User: The target is 16S rRNA (guanine(966)-N(2))-methyltransferase RsmD.

Target sequence: MRIIAGKHRGTQLADVGKGDTEAHLRPTSDRVRESLFSMLTHHNVINGARVLDLFAGTGALGLEALSRGAREVVFIENGRVGQKLITENIKKLRVEGETTLMRSDATALGDWIAAPFDLVFLDPPYGKGMGQAALIKARAGGWLTPSAMIVCEENAPLDPPPGFTREDKRKYGDTWITLLTPA

Starting nanobody, numbered sequentially along the chain: QVQLVESGGGSVQAGGSLRLSCAASGSITNFVAMGWYRQAPGKQRELVAAILKGDMTYYADFVKGRFTISRDNAKNTVYLQMNSLKPEDTAVYYCKALEVDIDSGDEEYYYWGQGTQVTVSS

Modelled complex:
Amino acid sequence: MRIIAGKHRGTQLADVGKGDTEAHLRPTSDRVRESLFSMLTHHNVINGARVLDLFAGTGALGLEALSRGAREVVFIENGRVGQKLITENIKKLRVEGETTLMRSDATALGDWIAAPFDLVFLDPPYGKGMGQAALIKARAGGWLTPSAMIVCEENAPLDPPPGFTREDKRKYGDTWITLLTPA
Amino acid sequence: QVQLVESGGGSVQAGGSLRLSCAASGSITNFVAMGWYRQAPGKQRELVAAILKGDMTYYADFVKGRFTISRDNAKNTVYLQMNSLKPEDTAVYYCKALEVDIDSGDEEYYYWGQGTQVTVSS
Repeated sequence: MRIIAGKHRGTQLADVGKGDTEAHLRPTSDRVRESLFSMLTHHNVINGARVLDLFAGTGALGLEALSRGAREVVFIENGRVGQKLITENIKKLRVEGETTLMRSDATALGDWIAAPFDLVFLDPPYGKGMGQAALIKARAGGWLTPSAMIVCEENAPLDPPPGFTREDKRKYGDTWITLLTPA
Repeated sequence: QVQLVESGGGSVQAGGSLRLSCAASGSITNFVAMGWYRQAPGKQRELVAAILKGDMTYYADFVKGRFTISRDNAKNTVYLQMNSLKPEDTAVYYCKALEVDIDSGDEEYYYWGQGTQVTVSS
């Protein structure tokens, strides 16, 4: 997979091989990523954003946002394969000064102690309620601005947990994208 | 396990400067973030500045331009250089750190210092 647009356009990202079994590491297709980021550009939510990538995997979503003008990205990834891929991709793009990898469980986040995030990617393992669990923790821990846009990728539209409102849902092939905001 | 000790507080005239230090009793290389909070009497504790492992910094709107956060990993210390101090900066300043312990299964640990008083006279 590669960065589609922005200052890192065309850079090939490291990703998982066919035999890797971590479900959240499966790459979003170039077509789905292109459609997603076209939509986010229309909402004018990328430029200058502080991005949180909660189930970061390879880091592709956060890095695409960074390439398109996001200010910074914090990646949450507790899997060793994902952590290695994110580190490699940060080096490839030379964005060490704009990124932080946090080796944590997104469903068990504690308090955040820096600036809150205004664009949040949520790509949990499908069908396990982990997305809702992560959002509850992120809200309780002060990770989200009041106007944060949360972008969820799953195999069905995400039912919002308490404290969130679904703004939109769209289907791209077999993938659902749900947009949420804090209530 | 890790202890944070603040120093450098005191009394200063408006327009003056102070440099706060937060010394950790152990290595800060695994700290994801360190930051400074303040609490004035009768007010809630509020974030002043933070620095992430990748050297990204954050400043609250009320202090931007006057304060600089930095760290020295060799000394396990984070600093807050405070310039152009105003009476409204009078507060107890606390250091906070977030550590993720890779060896213990990615557990998050939070540390607070005991605070250092800053008093700015008009």

Advisor: Every structure and every effect on binding described here comes from computation, not from experiment.

User: What does M56T do to the nanobody?

Advisor: It is predicted to bind worse. This CDR2 substitution trades a long, flexible methionine for a short, polar threonine. Neither version can be placed reliably on the target, so there are no contacts to explain the difference. The starting design remains the current lead.

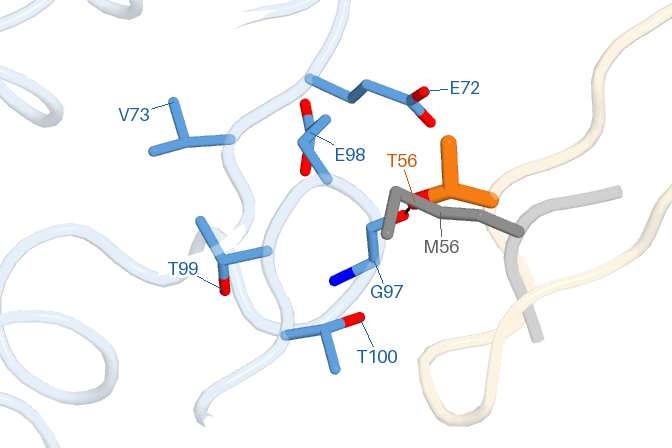
M56T near target E72, G97 and E98, with the old side chain in gray, the new one in orange and target residues in blue. Here and below, any dashes link polar atoms that lie close in one sampled model; the text counts only contacts that most of the models share.

User: What about G54D, in the same loop?

Advisor: The predicted effect is negative. Aspartate adds a charge and restricts the backbone more than glycine does, but with the binding mode still uncertain, neither change can be blamed.

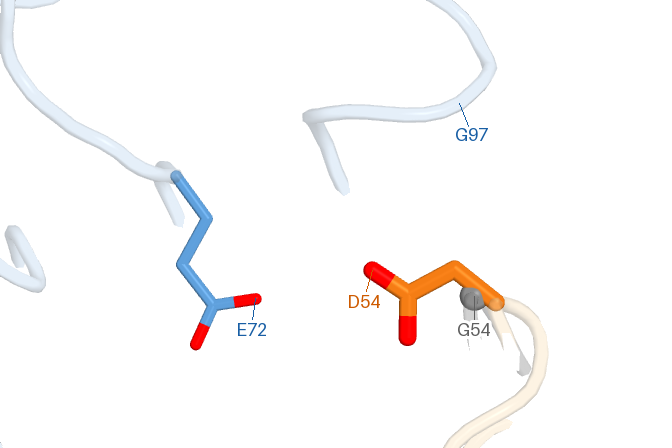
G54D near target E72 and G97, with the old binder overlaid on the new pose.

User: And A50F?

Advisor: This design is predicted to bind more weakly. A methyl group at the start of CDR2 becomes a large aromatic ring, and the nanobody still has no well-defined place on the target.

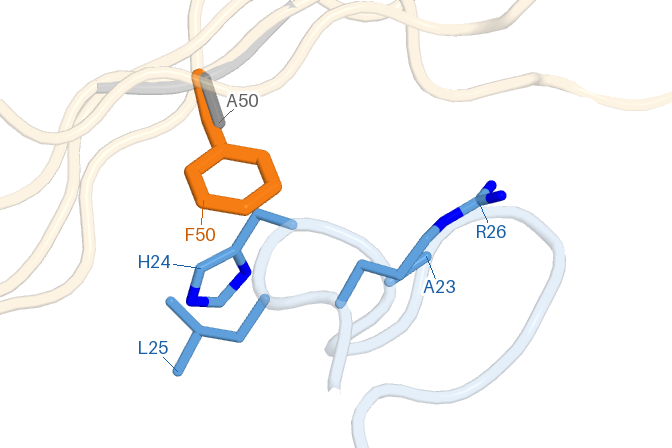
A50F near target H24, L25 and R26, with the old binder overlaid on the new pose.

User: How does K96F in CDR3 fare?

Advisor: It is predicted to be harmful. Exchanging a positive charge for a hydrophobic ring yields no trustworthy complex, which leaves the cause open.

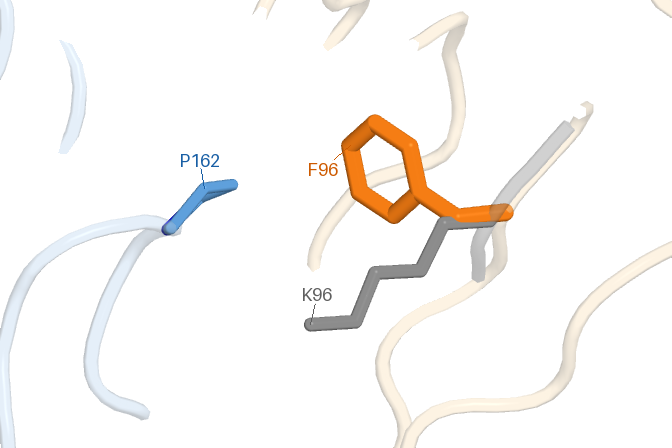
K96F near target P162, with the old binder overlaid on the new pose.

User: What happens with G54K/M56H/L98K?

Advisor: The combination is predicted to bind worse. It puts a lysine and a histidine into CDR2 and replaces a hydrophobic CDR3 residue with another lysine. The docking stays uncertain, and the individual effects cannot be separated.

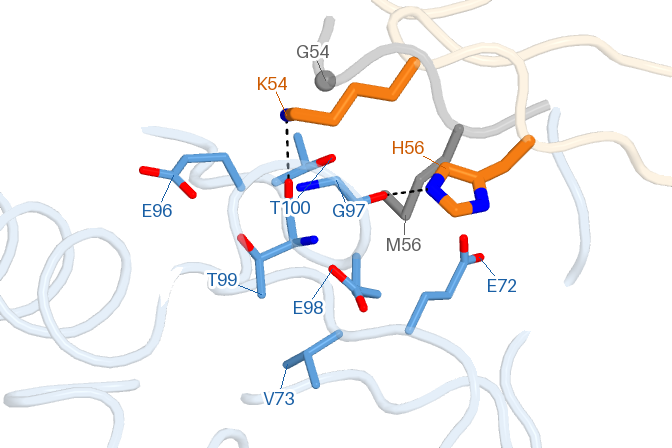
M56H and G54K near target E72, E96, G97 and E98.

User: What does L52S do?

Advisor: Its predicted effect is negative. Serine removes hydrophobic surface from CDR2, though no dependable contacts show whether that is the reason.

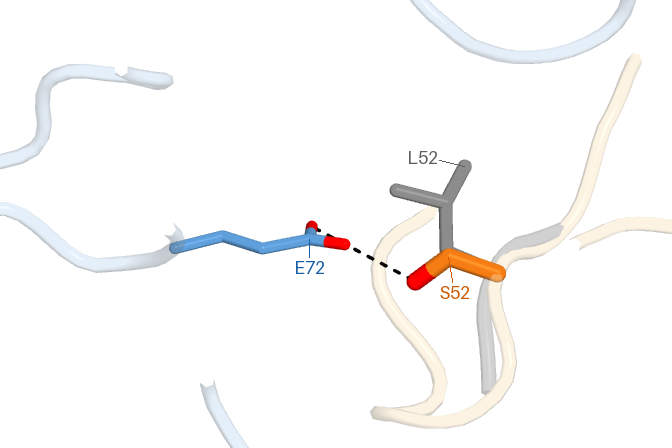
L52S near target E72, with the old binder overlaid on the new pose.

User: And L98Y?

Advisor: The nanobody is predicted to bind more weakly with this larger, aromatic side chain in CDR3. Its position on the target is again unresolved, so the starting design is still the current lead.

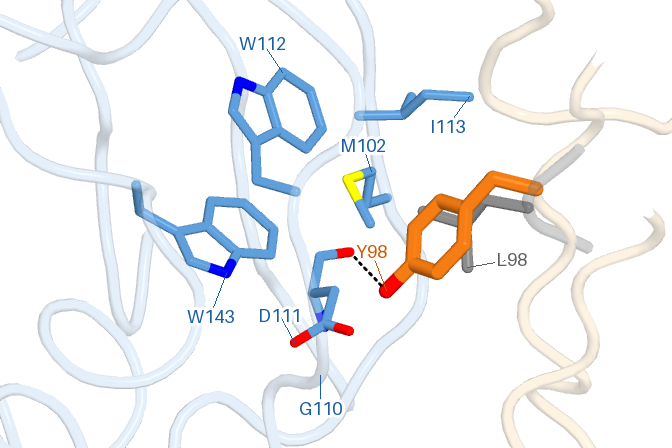
L98Y near target M102, W112 and I113.

User: How about K53S?

Advisor: This design is predicted to bind far better and becomes the current lead. The nanobody now settles into a well-defined position on the target. Yet its new S53, in CDR2, only grazes T100 on a target strand, which hardly explains so large a gain. The benefit may come from removing lysine, whose length or charge could have obstructed this binding mode.

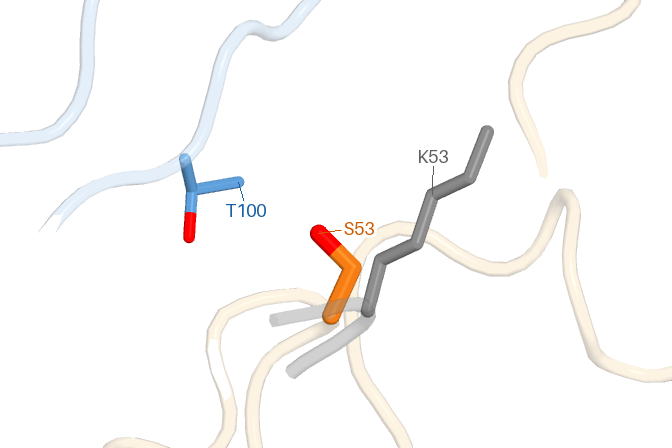
K53S beside target T100.

User: What does E108S do to the current lead?

Advisor: It is predicted to be very harmful. The binder's E108, in CDR3, lies against target M102 and L109 and hydrogen-bonds to the backbone of target G110. With serine, the model can no longer place the nanobody reliably. Serine can form hydrogen bonds too, but it is probably too short to reach that backbone while covering the hydrophobic side chains.

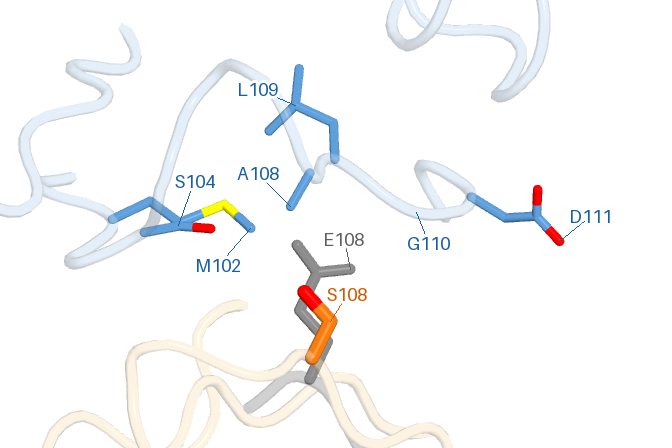
E108S near target M102, L109 and G110.

User: What about S53N/I102D/Y110H?

Advisor: Together they are predicted to bind far worse. In the current lead, binder S53 brushes target T100, binder I102 rests on target R103, and binder Y110 lies against target D111 and I113 while hydrogen-bonding to the D111 backbone. The new design has no dependable binding mode. A shorter ring at 110 might lose that bond, or asparagine might crowd position 53, but no substitution can be singled out. Even offering aspartate to the target's arginine does not rescue the set.

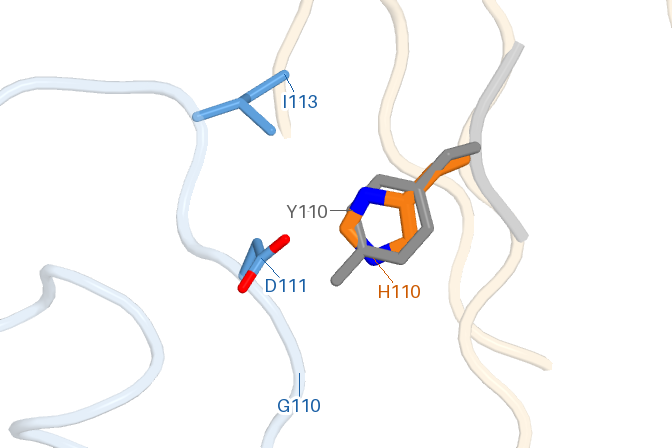
Y110H near target G110, D111 and I113.

User: And A97V/D106Q/E108S, all in CDR3?

Advisor: The predicted effect is strongly negative. Beforehand, binder A97 makes marginal contact with target I113, D106 sits against target R103, and E108 holds the patch around target M102, L109 and G110. Afterward, the whole arrangement is uncertain. E108S does comparable damage alone and could account for this, so little can be concluded about the other substitutions.

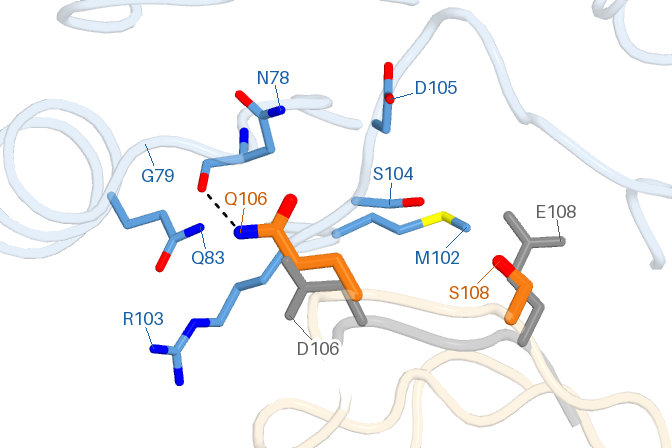
D106Q and E108S near target M102, R103 and S104.

User: What does Y58V do?

Advisor: The design is predicted to bind much more weakly. The binder's Y58, in CDR2, leans on A115 in a target loop, and with valine the nanobody loses its defined position. A short, branched side chain probably cannot supply the reach or flat surface of a ring.

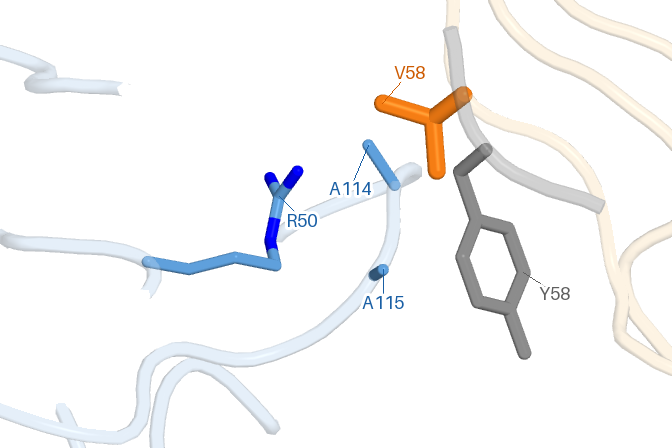
Y58V near target R50, A114 and A115.

User: How does A50F fare in this background?

Advisor: It is predicted to be very harmful. The binder's A50 meets target A114, and such contact between small side chains suggests that the two surfaces sit close together. Phenylalanine probably has no room there, which would explain why the complex becomes uncertain.

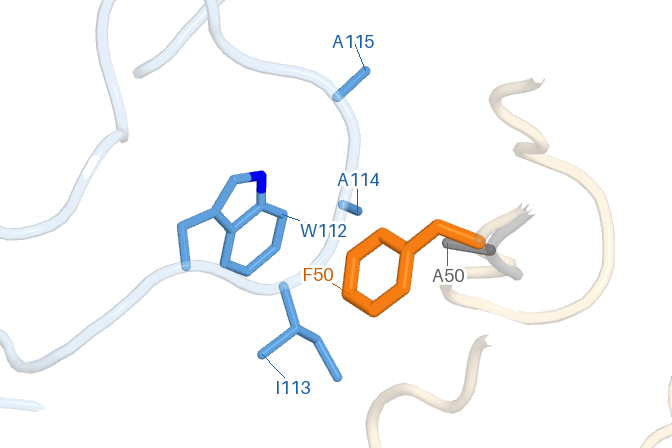
A50F near target I113, A114 and A115, with the variant overlaid on the earlier design's pose.

User: And L98Y in this background?

Advisor: It is predicted to bind far worse. The binder's L98 nestles against target M102, W112 and I113, a hydrophobic cluster well suited to leucine. With tyrosine, no reliable complex emerges. The longer, rigid ring may not fit, and its hydroxyl may be buried without a partner. The K53S design stays the current lead.

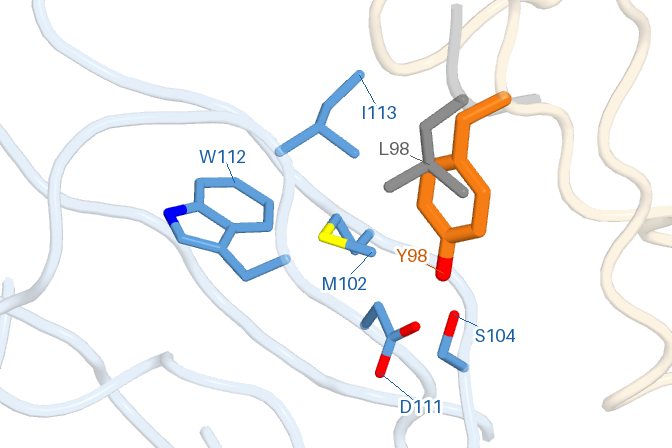
L98Y near target M102, W112 and I113.

User: What about Y58H?

Advisor: This design is predicted to bind much more tightly and becomes the current lead. Where tyrosine touches target A115, histidine contacts target R50, E72, A114 and A115, with hydrogen bonds to E72 and the A115 backbone. Elsewhere, binder V100 gains contact with target R103.

Histidine keeps a flat ring, which valine lacks, but is more compact than tyrosine and has nitrogens that can donate or accept hydrogen bonds. That likely suits this spot, where charged residues on the target's strands meet an alanine-rich loop.

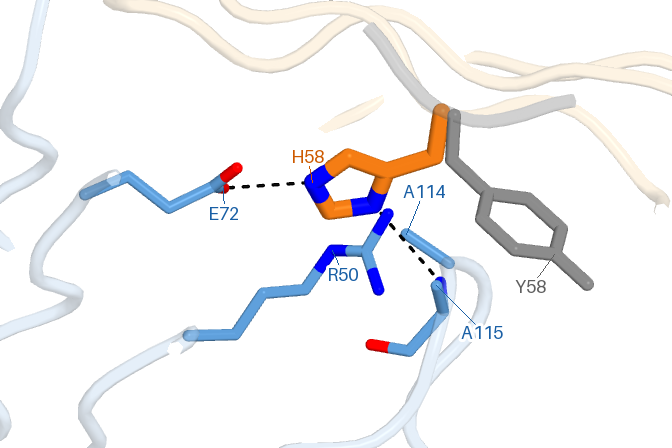
Y58H among target R50, E72, A114 and A115.

User: What happens with M56T/D106G/E108Q?

Advisor: The set is predicted to bind better, and all three substitutions carry forward into the current lead. In CDR2, T56 keeps methionine's contacts with target E72 and E98 but gives up target G97. In CDR3, G106 loses aspartate's contact with target R103 and instead forms a backbone hydrogen bond to target S104. Q108 retains glutamate's contacts with target M102, L109 and the G110 backbone, and adds a hydrogen bond to the backbone of target A108. Meanwhile, binder L52 gains target T100, binder L98 loses target M102, and binder V100 loses target R103.

Glutamine preserves the reach that serine lacks, and its amide can donate a hydrogen bond to a backbone carbonyl. Glycine may let the loop bend closer. Both are plausible, but no substitution can take the credit alone. M56T by itself is predicted to be harmful in the starting design, so it may either depend on its background or be outweighed here.

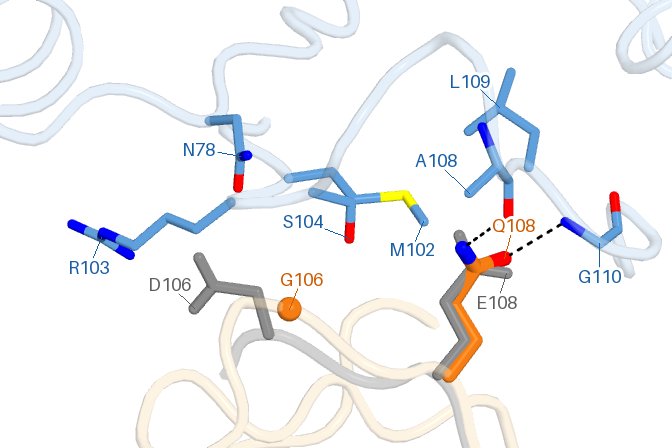
E108Q and D106G near target M102, R103, S104, A108, L109 and G110.

User: What does I102S do?

Advisor: It is predicted to be harmless, with binding about the same. Serine at this CDR3 position still touches target R103, as isoleucine does, which suggests that the contact needs little hydrophobic bulk. Binder T56 also picks up a hydrogen bond to target E72, without a net gain. The current lead keeps I102.

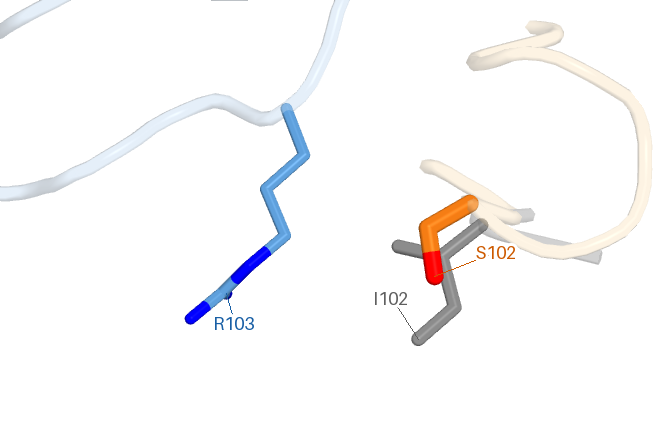
I102S beside target R103.

User: And A33F?

Advisor: The predicted effect is strongly negative. The binder's A33, in CDR1, sits against target I113, and with phenylalanine the binding mode is no longer clear. As at position 50, a ring probably overfills a close-fitting space, even though the neighboring surface is hydrophobic. The current lead is unchanged.

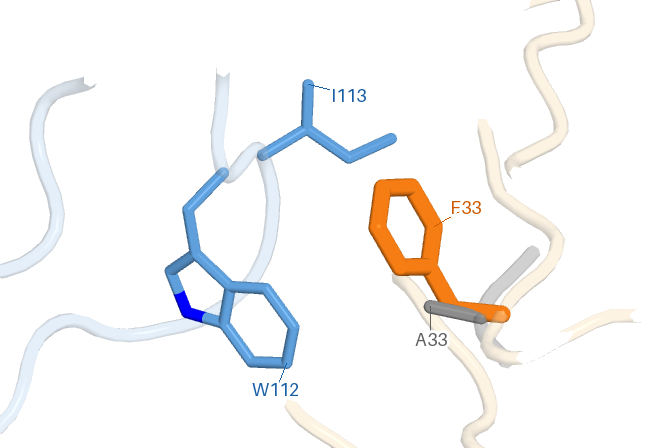
A33F near target W112 and I113.

User: Which design comes out best overall?

Advisor: The one carrying K53S/M56T/Y58H/D106G/E108Q. It is predicted to bind far better than the starting nanobody, and its interface is modelled with confidence.

Final sequence: QVQLVESGGGSVQAGGSLRLSCAASGSITNFVAMGWYRQAPGKQRELVAAILSGDTTHYADFVKGRFTISRDNAKNTVYLQMNSLKPEDTAVYYCKALEVDIDSGGEQYYYWGQGTQVTVSS

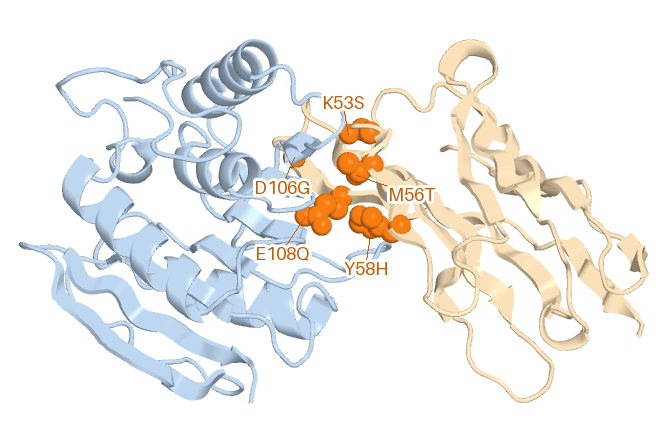
The whole final complex, with the target in pale blue, the binder in pale orange and side chains that differ from the start as orange spheres.

User: What does this target want from a binder?

Advisor: The predictions favor a close hydrophobic fit around target M102, W112, I113 and A114, flanked by hydrogen bonds. Binder V32, L52, L98 and V100 cover the M102 and W112 area, A33 and K96 join L98 on target I113, and L47 and A50 meet target A114. Small side chains at binder positions 33 and 50 and leucine at 98 are preferred to the aromatic replacements tried.

On one flank, the predictions favor a compact, polar ring at binder position 58. In the final model, H58 hydrogen-bonds to target R50, E72 and the A115 backbone. On the other, they favor a long, polar side chain at binder position 108, glutamate or glutamine, that reaches the backbone around target G110. Binder Y37 and Y110 bond to the backbones of target I113 and D111, and the backbones of binder G54 and G106 bond to target T100 and S104, although these bonds are not tested individually. Serine is strongly preferred to lysine at binder position 53, while position 102 accepts either isoleucine or serine.

What the predictions argue against is restoring the binder's K53, shortening its side chains to valine at 58 or serine at 108, and forcing large rings into positions 33, 50 or 98.